Designing a minibinder against a pentapeptide repeat-containing protein

How can a small helical protein hold on to a patch of loops where aromatic rings lie among acidic, basic and polar side chains? It has to cover the rings without stranding the charges away from water. That was the problem posed by this site on a pentapeptide repeat-containing protein.

The target sequence was: MKSMVIITALSLCSTAAFAYDKIYLKRLLEQNQCHHCDLSEAPLENHDLQGADMSEANLKGIILTNANVKGAWFTHSRMHGAQLEGANLSNSLMDYTQLIDANLKNATLDGAHLIFSDMSGADLTGASMIGVHDRGIKFCNTTMPDGTVNNDGC

The starting binder, with three helices, was: DMRREELIEQIRAAAYVLQTYITKYNAYSNDISDYMKDLYKYLDALEAGEDVDEEKVEKVVEEVFEKYGKDQ

Co-folded model of the target and the binder:
Amino acid sequence: MKSMVIITALSLCSTAAFAYDKIYLKRLLEQNQCHHCDLSEAPLENHDLQGADMSEANLKGIILTNANVKGAWFTHSRMHGAQLEGANLSNSLMDYTQLIDANLKNATLDGAHLIFSDMSGADLTGASMIGVHDRGIKFCNTTMPDGTVNNDGC
Amino acid sequence: DMRREELIEQIRAAAYVLQTYITKYNAYSNDISDYMKDLYKYLDALEAGEDVDEEKVEKVVEEVFEKYGKDQ
């Protein structure tokens, strides 16, 4: 349904060089739902996306700096290089999420679900991780909240 | 190819049911986590063009709907 409309819009725009489609961005902002979308490098800093569905999506390089993404769904999404500094990720669903090289400095991850997530190369300096569900997180060249580097999953 | 697409859609629907259940009831359990793990393992395989045991996929999907789909 929504996926078919999105595919048609991308084809009509001939925007193969663009990282994200403005139609997906508009849907996210208006409906708080963009499951299975391409939102790569989307400029969403300071946005209020509480409870948004961004699961199974291409979120590579997405800019969520200082965004409110409390309770949002990121499950099974690709978030390589995501910019999440200062973001509120409290209670978000990030199980099976690829957070490779993500900037999570000073982010709030309290209560987040990170089960089987890949945090290789991520920077968690100053982040809060109280009460996270952390079974199976991959830490490889990962900067931990206290600034130390964790290589346990290499 | 149409069969592969059907299995993918079933898996996505089951994953949606689990996420909705977690959100609605503020729930989390090892059972839910294990179902999510299985669903995404099968989804990854199908999207990579690999073969899956279709009966096992359908069984996991059915169990998810039976256990968690009453509000769906």

Every structure and binding change here was predicted by computation, and none was observed experimentally. Each design was made from the best so far, the incumbent.

We began with Arg12Ile + Tyr16Thr + Leu43Gln, predicted to grip the target far more loosely than the starting incumbent. The binder's Arg12 had formed a salt bridge with target Glu56 and a hydrogen bond with target His36, while its Tyr16 lay against target Trp73. No reliable pose emerged. Losing both the charge and the ring may have been responsible.

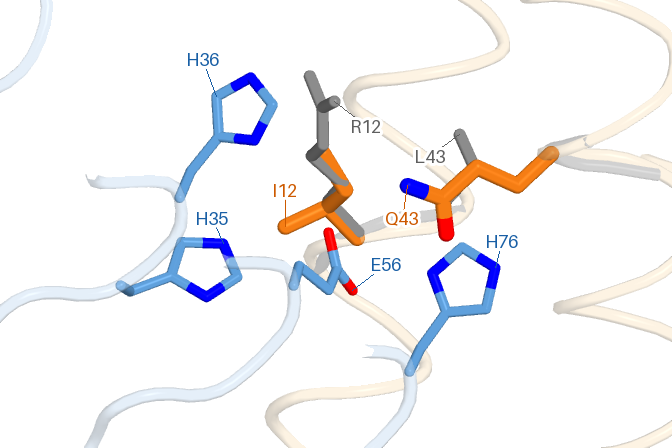
Arg12Ile and Leu43Gln are overlaid on the earlier pose, with old side chains gray, new ones orange, and target His35, His36, Glu56 and His76 blue. Each close-up shows one of several predicted models, with close polar atoms joined by dashes; only those that persist from model to model count as bonds in the text.

The next design, Tyr25His + Phe65Ile, roughly matched the incumbent in predicted binding and was not kept. Neither position made lasting contact with the target, before or after. Binder Tyr40 lost its hydrogen bond to target Glu56, apparently at little cost.

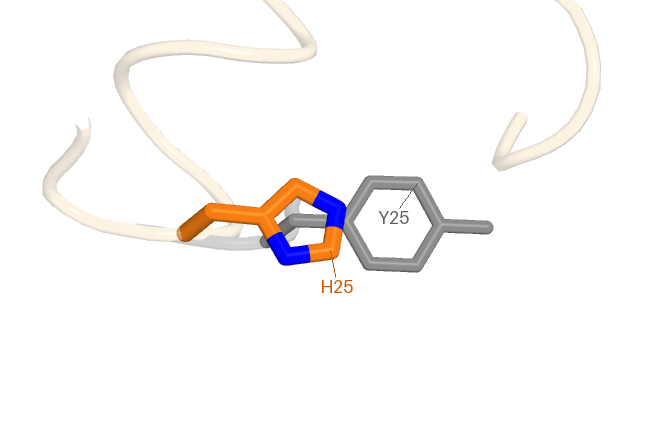
Tyr25His is shown, with no target residue near enough to draw.

Against the incumbent, Ser33Met + Tyr40Gln was computed to be far weaker. Binder Ser33 had hydrogen-bonded to target Arg135, and the Tyr40 ring had rested among target Glu56, Thr75, His76 and Tyr96. The new placement was uncertain, but glutamine probably could not replace that broad aromatic face.

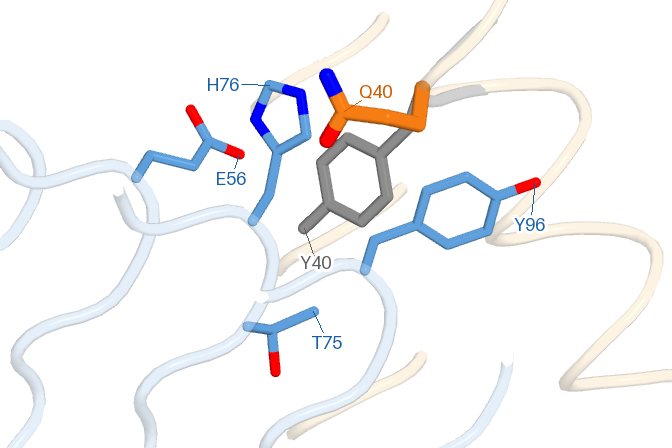
Tyr40Gln is overlaid on the earlier pose beside target Glu56, Thr75, His76 and Tyr96.

With Lys37Trp + Tyr40Asn, the binder was expected to grip more loosely than the incumbent. The ring at 40 was gone again, and no convincing pose appeared. The setback was smaller, perhaps because tryptophan suited target Phe116, which Lys37 had touched.

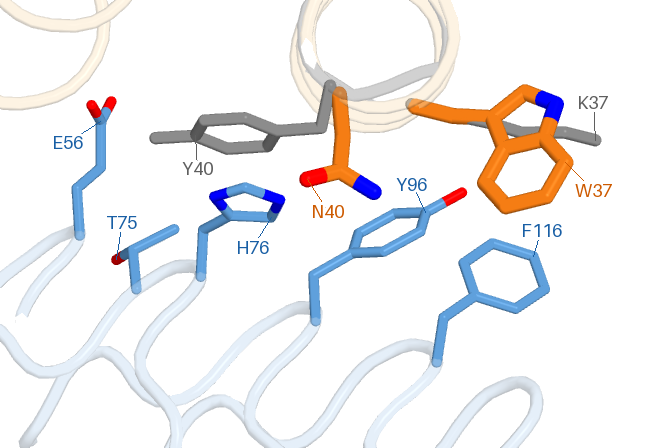
Tyr40Asn and Lys37Trp are overlaid on the earlier pose beside target Glu56, Thr75, His76, Tyr96 and Phe116.

Lys37Arg + Leu43His about equalled the incumbent in the predictions and was set aside. The new histidine leaned on target His76. Arginine preserved the contact with target Phe116 but brought positive charge near target Arg135, so a gain and a penalty may have cancelled.

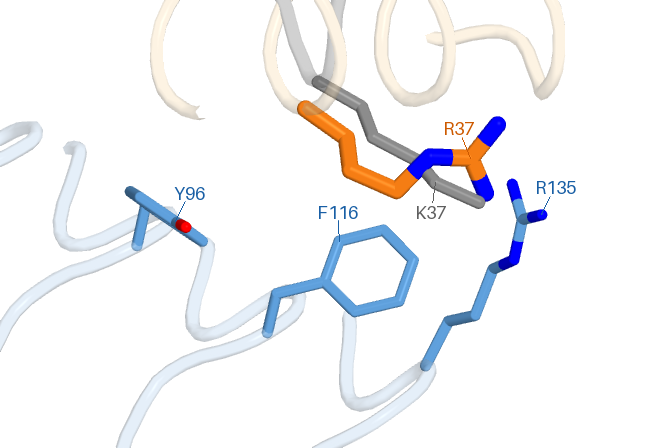
Lys37Arg is shown with target Tyr96, Phe116 and Arg135.

Compared with the incumbent, Thr23Lys + Leu43Lys + Glu47Pro was modelled as weaker. Binder Thr23 had hydrogen-bonded to target Trp73. A long lysine would struggle to reproduce that bond, and proline could disturb the second helix, but there was no dependable pose to check either idea.

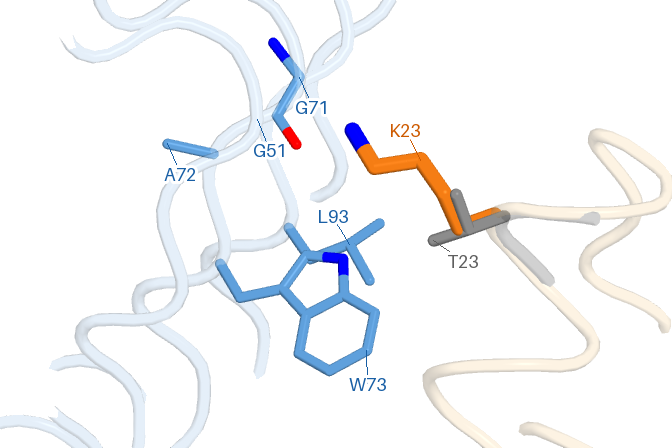
Thr23Lys is overlaid on the earlier pose near target Trp73 and Leu93.

Once Ala15Val + Met36Lys + Leu43Phe was made, the predicted grip was far looser than the incumbent's. Binder positions 15 and 43 had only grazed the target, whereas Met36 had sat against target Thr75. Burying a charge there, or crowding the edges, might explain why the binder found no clear placement.

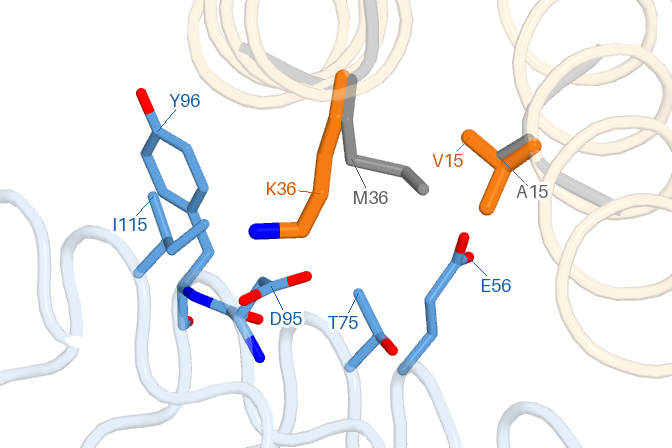
Met36Lys and Ala15Val are overlaid on the earlier pose beside target Glu56, Thr75, Asp95, Tyr96 and Ile115.

Tyr28Phe + Lys37Glu + Asp38Glu was computed to perform about as well as the incumbent, which stayed. Phenylalanine kept the binder loop against target His113, Ile115 and His133, so those contacts did not need the hydroxyl. Glu37 still touched target Phe116 and gained a salt bridge to target Arg135, perhaps offset by contacts lost elsewhere with target Leu93 and Glu56.

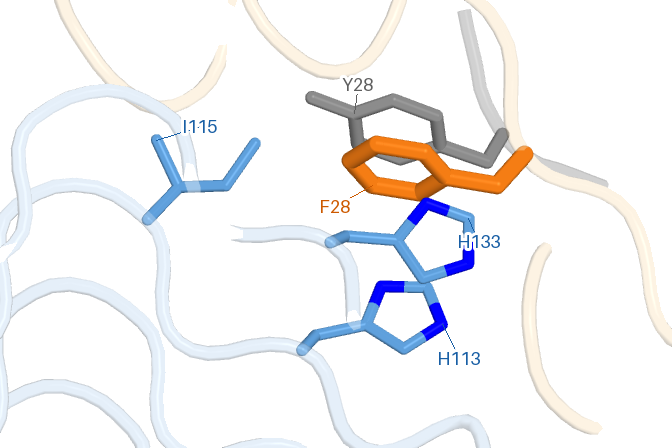
Tyr28Phe is shown with target His113, Ile115 and His133.

Beside the incumbent, Tyr28Ala + Tyr40Asn + Leu43Met was predicted to be far weaker. It stripped away the rings covering target His113 and Ile115 on one side and Thr75 and Tyr96 on the other. No pose could be trusted, plausibly because too little packing remained.

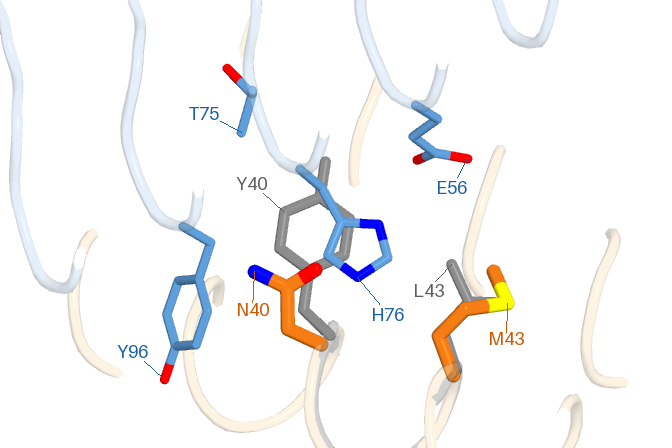
Tyr40Asn and Leu43Met are overlaid on the earlier pose beside target Glu56, Thr75, His76 and Tyr96.

With Arg12Leu + Gln19Ile + Asp44Ser, the binder was expected to hold far more loosely than the incumbent. The original side chains had made polar links to target Glu56, Thr75 and His76, respectively. Without a credible new pose, the damage could not be assigned to any one mutation.

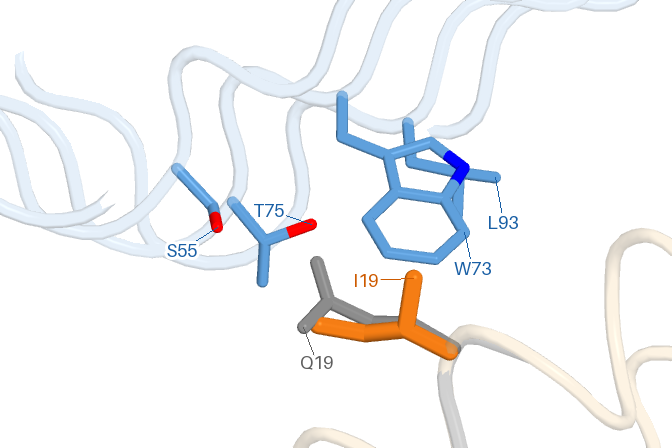
Gln19Ile is overlaid on the earlier pose beside target Ser55, Trp73, Thr75 and Leu93.

Ile22Leu + Asp34Ser fell far below the incumbent in computed binding. Binder Ile22 had rested on target Leu93, and Asp34 had paired with target Arg135. The pose became uncertain. Serine cannot form that salt bridge, though leucine's different branching may also have mattered.

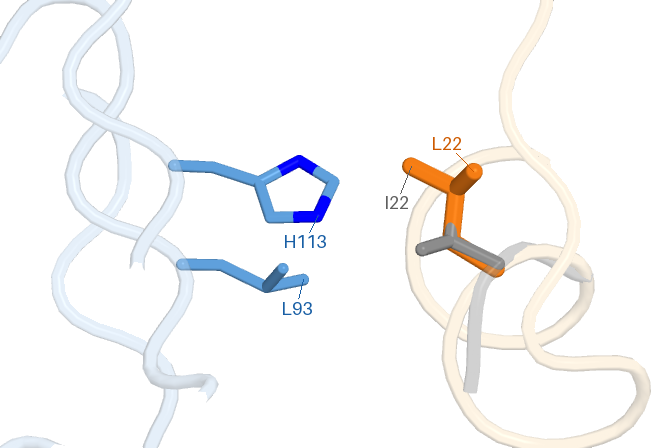
Ile22Leu is overlaid on the earlier pose beside target Leu93 and His113.

Against the incumbent, Lys37Met + Glu62Gln was predicted to be far stronger, and it became the new incumbent. Methionine lay against target Phe116 as lysine had, presumably giving nonpolar packing without a positive charge near target Arg135. Yet glutamate had also removed that charge with no net gain, so a neutral, greasy chain may have been the key. Position 62, on the binder's third helix, made no stable contact, but its contribution was not separated. Binder Tyr40 again lost its hydrogen bond to target Glu56.

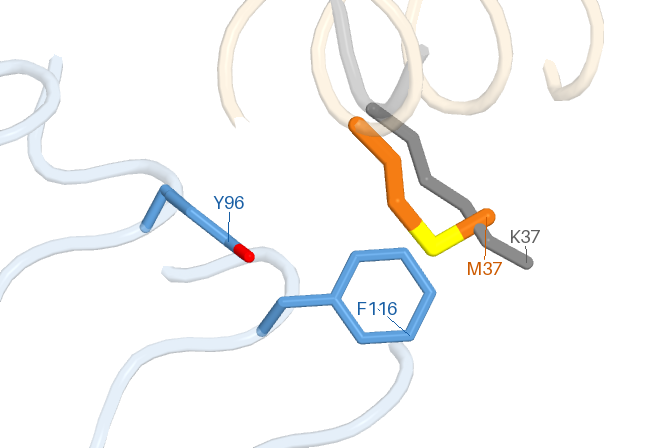
Lys37Met is shown with target Tyr96 and Phe116.

Once Tyr28Gly + Ser33Asp + Met36Thr was added, the modelled grip was tighter than the incumbent's, and all three were carried forward. Glycine gave up most of the loop's packing. Asp33 settled against target Ile115 and Arg135, where its negative charge probably helped, and position 36 moved its contact from target Thr75 to Asp95. Binder Ile22 now reached target His113, perhaps partly replacing the missing ring.

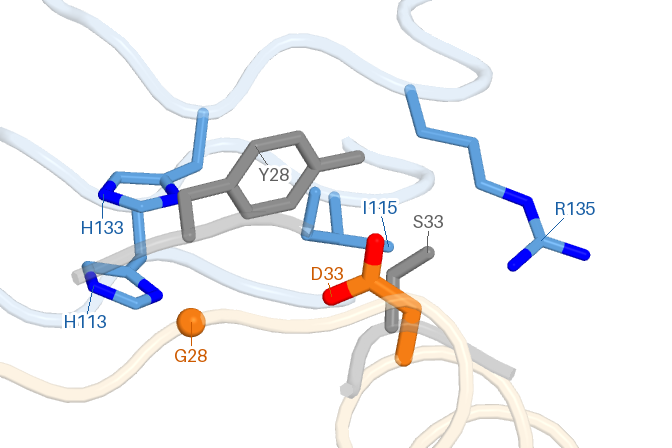
Ser33Asp and Tyr28Gly are shown with target His113, Ile115, His133 and Arg135.

Arg12Leu + Gln19Met outperformed that incumbent in predicted binding and replaced it. Leucine surrendered the salt bridge to target Glu56. Methionine traded a hydrogen bond to target Thr75 for packing across Trp73, Thr75 and Leu93. Elsewhere, binder Asn30 and Asp33 gained hydrogen bonds to target Arg135 and His133, while binder Tyr40 and Asp44 let go of target His76. Arg12Leu had earlier fared badly alongside Gln19Ile, so flexible methionine may fit where branched isoleucine did not, although those designs also differed elsewhere.

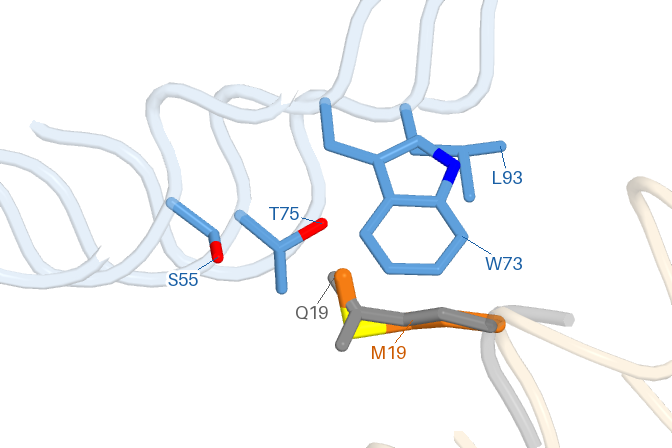
Gln19Met is shown with target Ser55, Trp73, Thr75 and Leu93.

Relative to this incumbent, Leu12Ile + Tyr16Pro + Ser29Asn was computed to be far weaker. Proline only brushed target Trp73, which tyrosine had covered, and probably strained the first helix. The recently gained hydrogen bonds to target Arg135 and His133 also disappeared, although contacts with His76 returned.

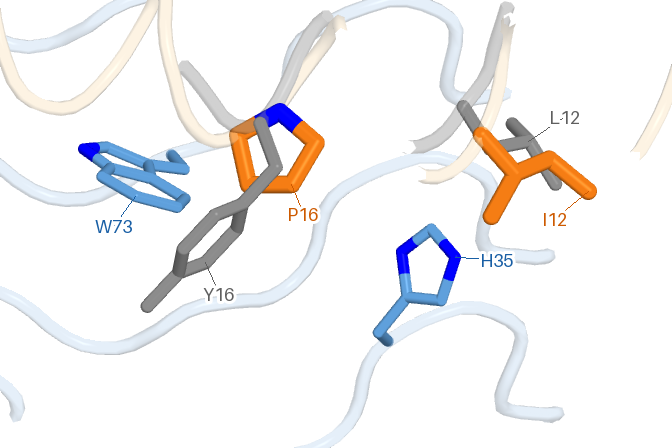
Leu12Ile and Tyr16Pro are shown near target His35 and Trp73, with the old binder overlaid on the new pose.

With Met19Glu + Asp34Ala + Thr36Ile, the expected grip was far looser than the incumbent's. Glutamate put a charge where methionine had met target Trp73 and Leu93, alanine removed the salt bridge to target Arg135, and isoleucine replaced a polar neighbour of target Asp95. Any of these could have hurt, and the pose was unresolved.

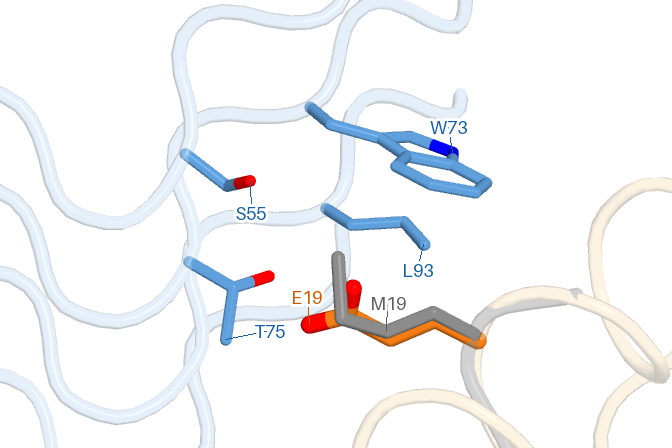
Met19Glu is overlaid on the earlier pose beside target Ser55, Trp73, Thr75 and Leu93.

Thr23Ile + Leu43Ile + Glu47Phe greatly underperformed the incumbent in the predictions. By now, the binder's Leu43 nestled against target His76 and Tyr96, and its Glu47 hydrogen-bonded to both. Nonpolar replacements could supply neither those bonds nor the one from Thr23 to target Trp73, which may be why no firm pose emerged.

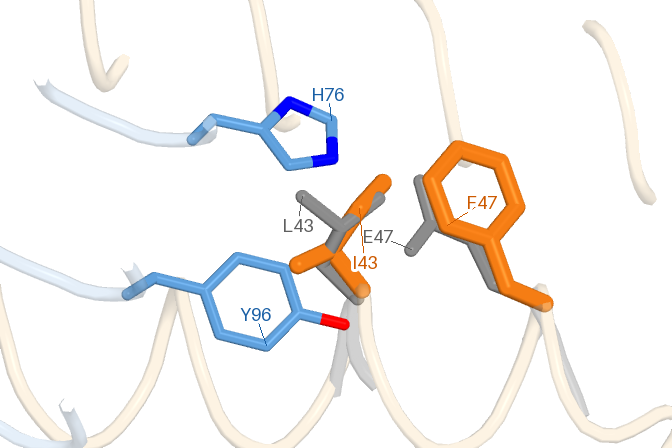
Glu47Phe and Leu43Ile are overlaid on the earlier pose beside target His76 and Tyr96.

Versus the incumbent, Ser29Thr + Asp44Met was modelled as far weaker. Binder Ser29 had scarcely reached target His133, whereas Asp44 had hydrogen-bonded to target Tyr96 and touched Phe116. That made the lost aspartate the likelier cause, though the new placement was too doubtful to tell.

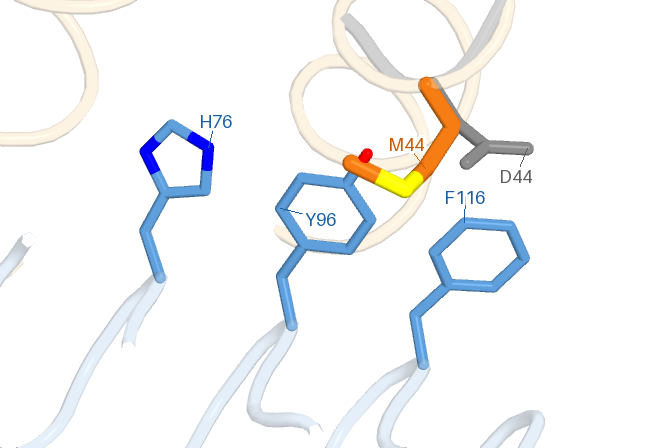
Asp44Met is overlaid on the earlier pose beside target His76, Tyr96 and Phe116.

Once Thr23Met + Leu43Asn + Glu47Lys was made, the binder was predicted to hold far more loosely than the incumbent. It lost the hydroxyl facing target Trp73, along with the leucine and the negative charge beside target His76 and Tyr96. No reliable pose remained, again suggesting that these rings needed particular partners.

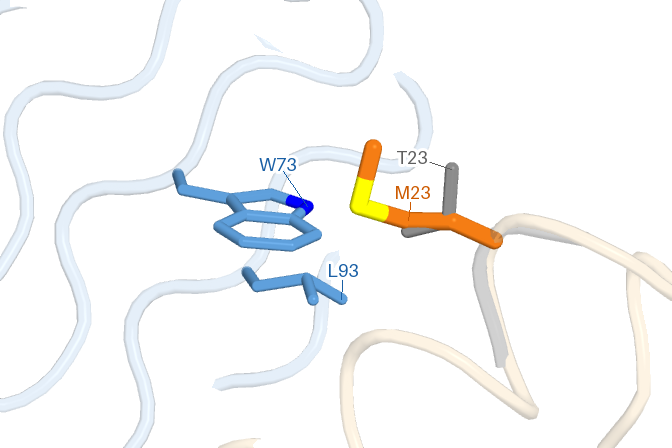
Thr23Met is overlaid on the earlier pose beside target Trp73 and Leu93.

The best design overall therefore carried Arg12Leu + Gln19Met + Tyr28Gly + Ser33Asp + Met36Thr + Lys37Met + Glu62Gln. It was predicted to bind far better than the start, with a confidently modelled interface.

Its sequence was: DMRREELIEQILAAAYVLMTYITKYNAGSNDIDDYTMDLYKYLDALEAGEDVDEEKVEKVVQEVFEKYGKDQ

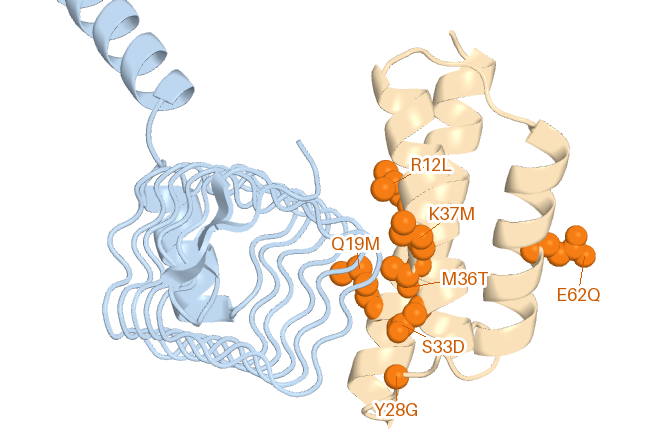
The whole final complex is shown with the target pale blue, the binder pale orange, and side chains that differ from the start as orange spheres.

So what did this target want? Because mutations came in groups, the preferences at single positions remain inferences. On the binder's first helix, the predictions favored an aromatic ring at 16, a flexible nonpolar chain at 19 and a small hydroxyl-bearing residue at 23, all around target Trp73, with Ile22 against target His113. Early in the second helix, they favored Asn30 and acids at 33 and 34 facing target Arg135, threonine at 36 beside target Asp95, and neutral methionine at 37 against target Phe116. Further along, the binder's Tyr40 and Leu43 supplied packing around target Tyr96, while its Asp44 and Glu47 supplied hydrogen bonds.

The binder's Arg12 salt bridge and Tyr28 ring could be given up when suitable mutations came with them. The predictions went against designs that removed the ring at 40 or the acid at 34, put proline in a contacting helix, introduced glutamate at 19 or lysine at 36, or replaced the hydrogen-bonding side chains at 23, 44 and 47.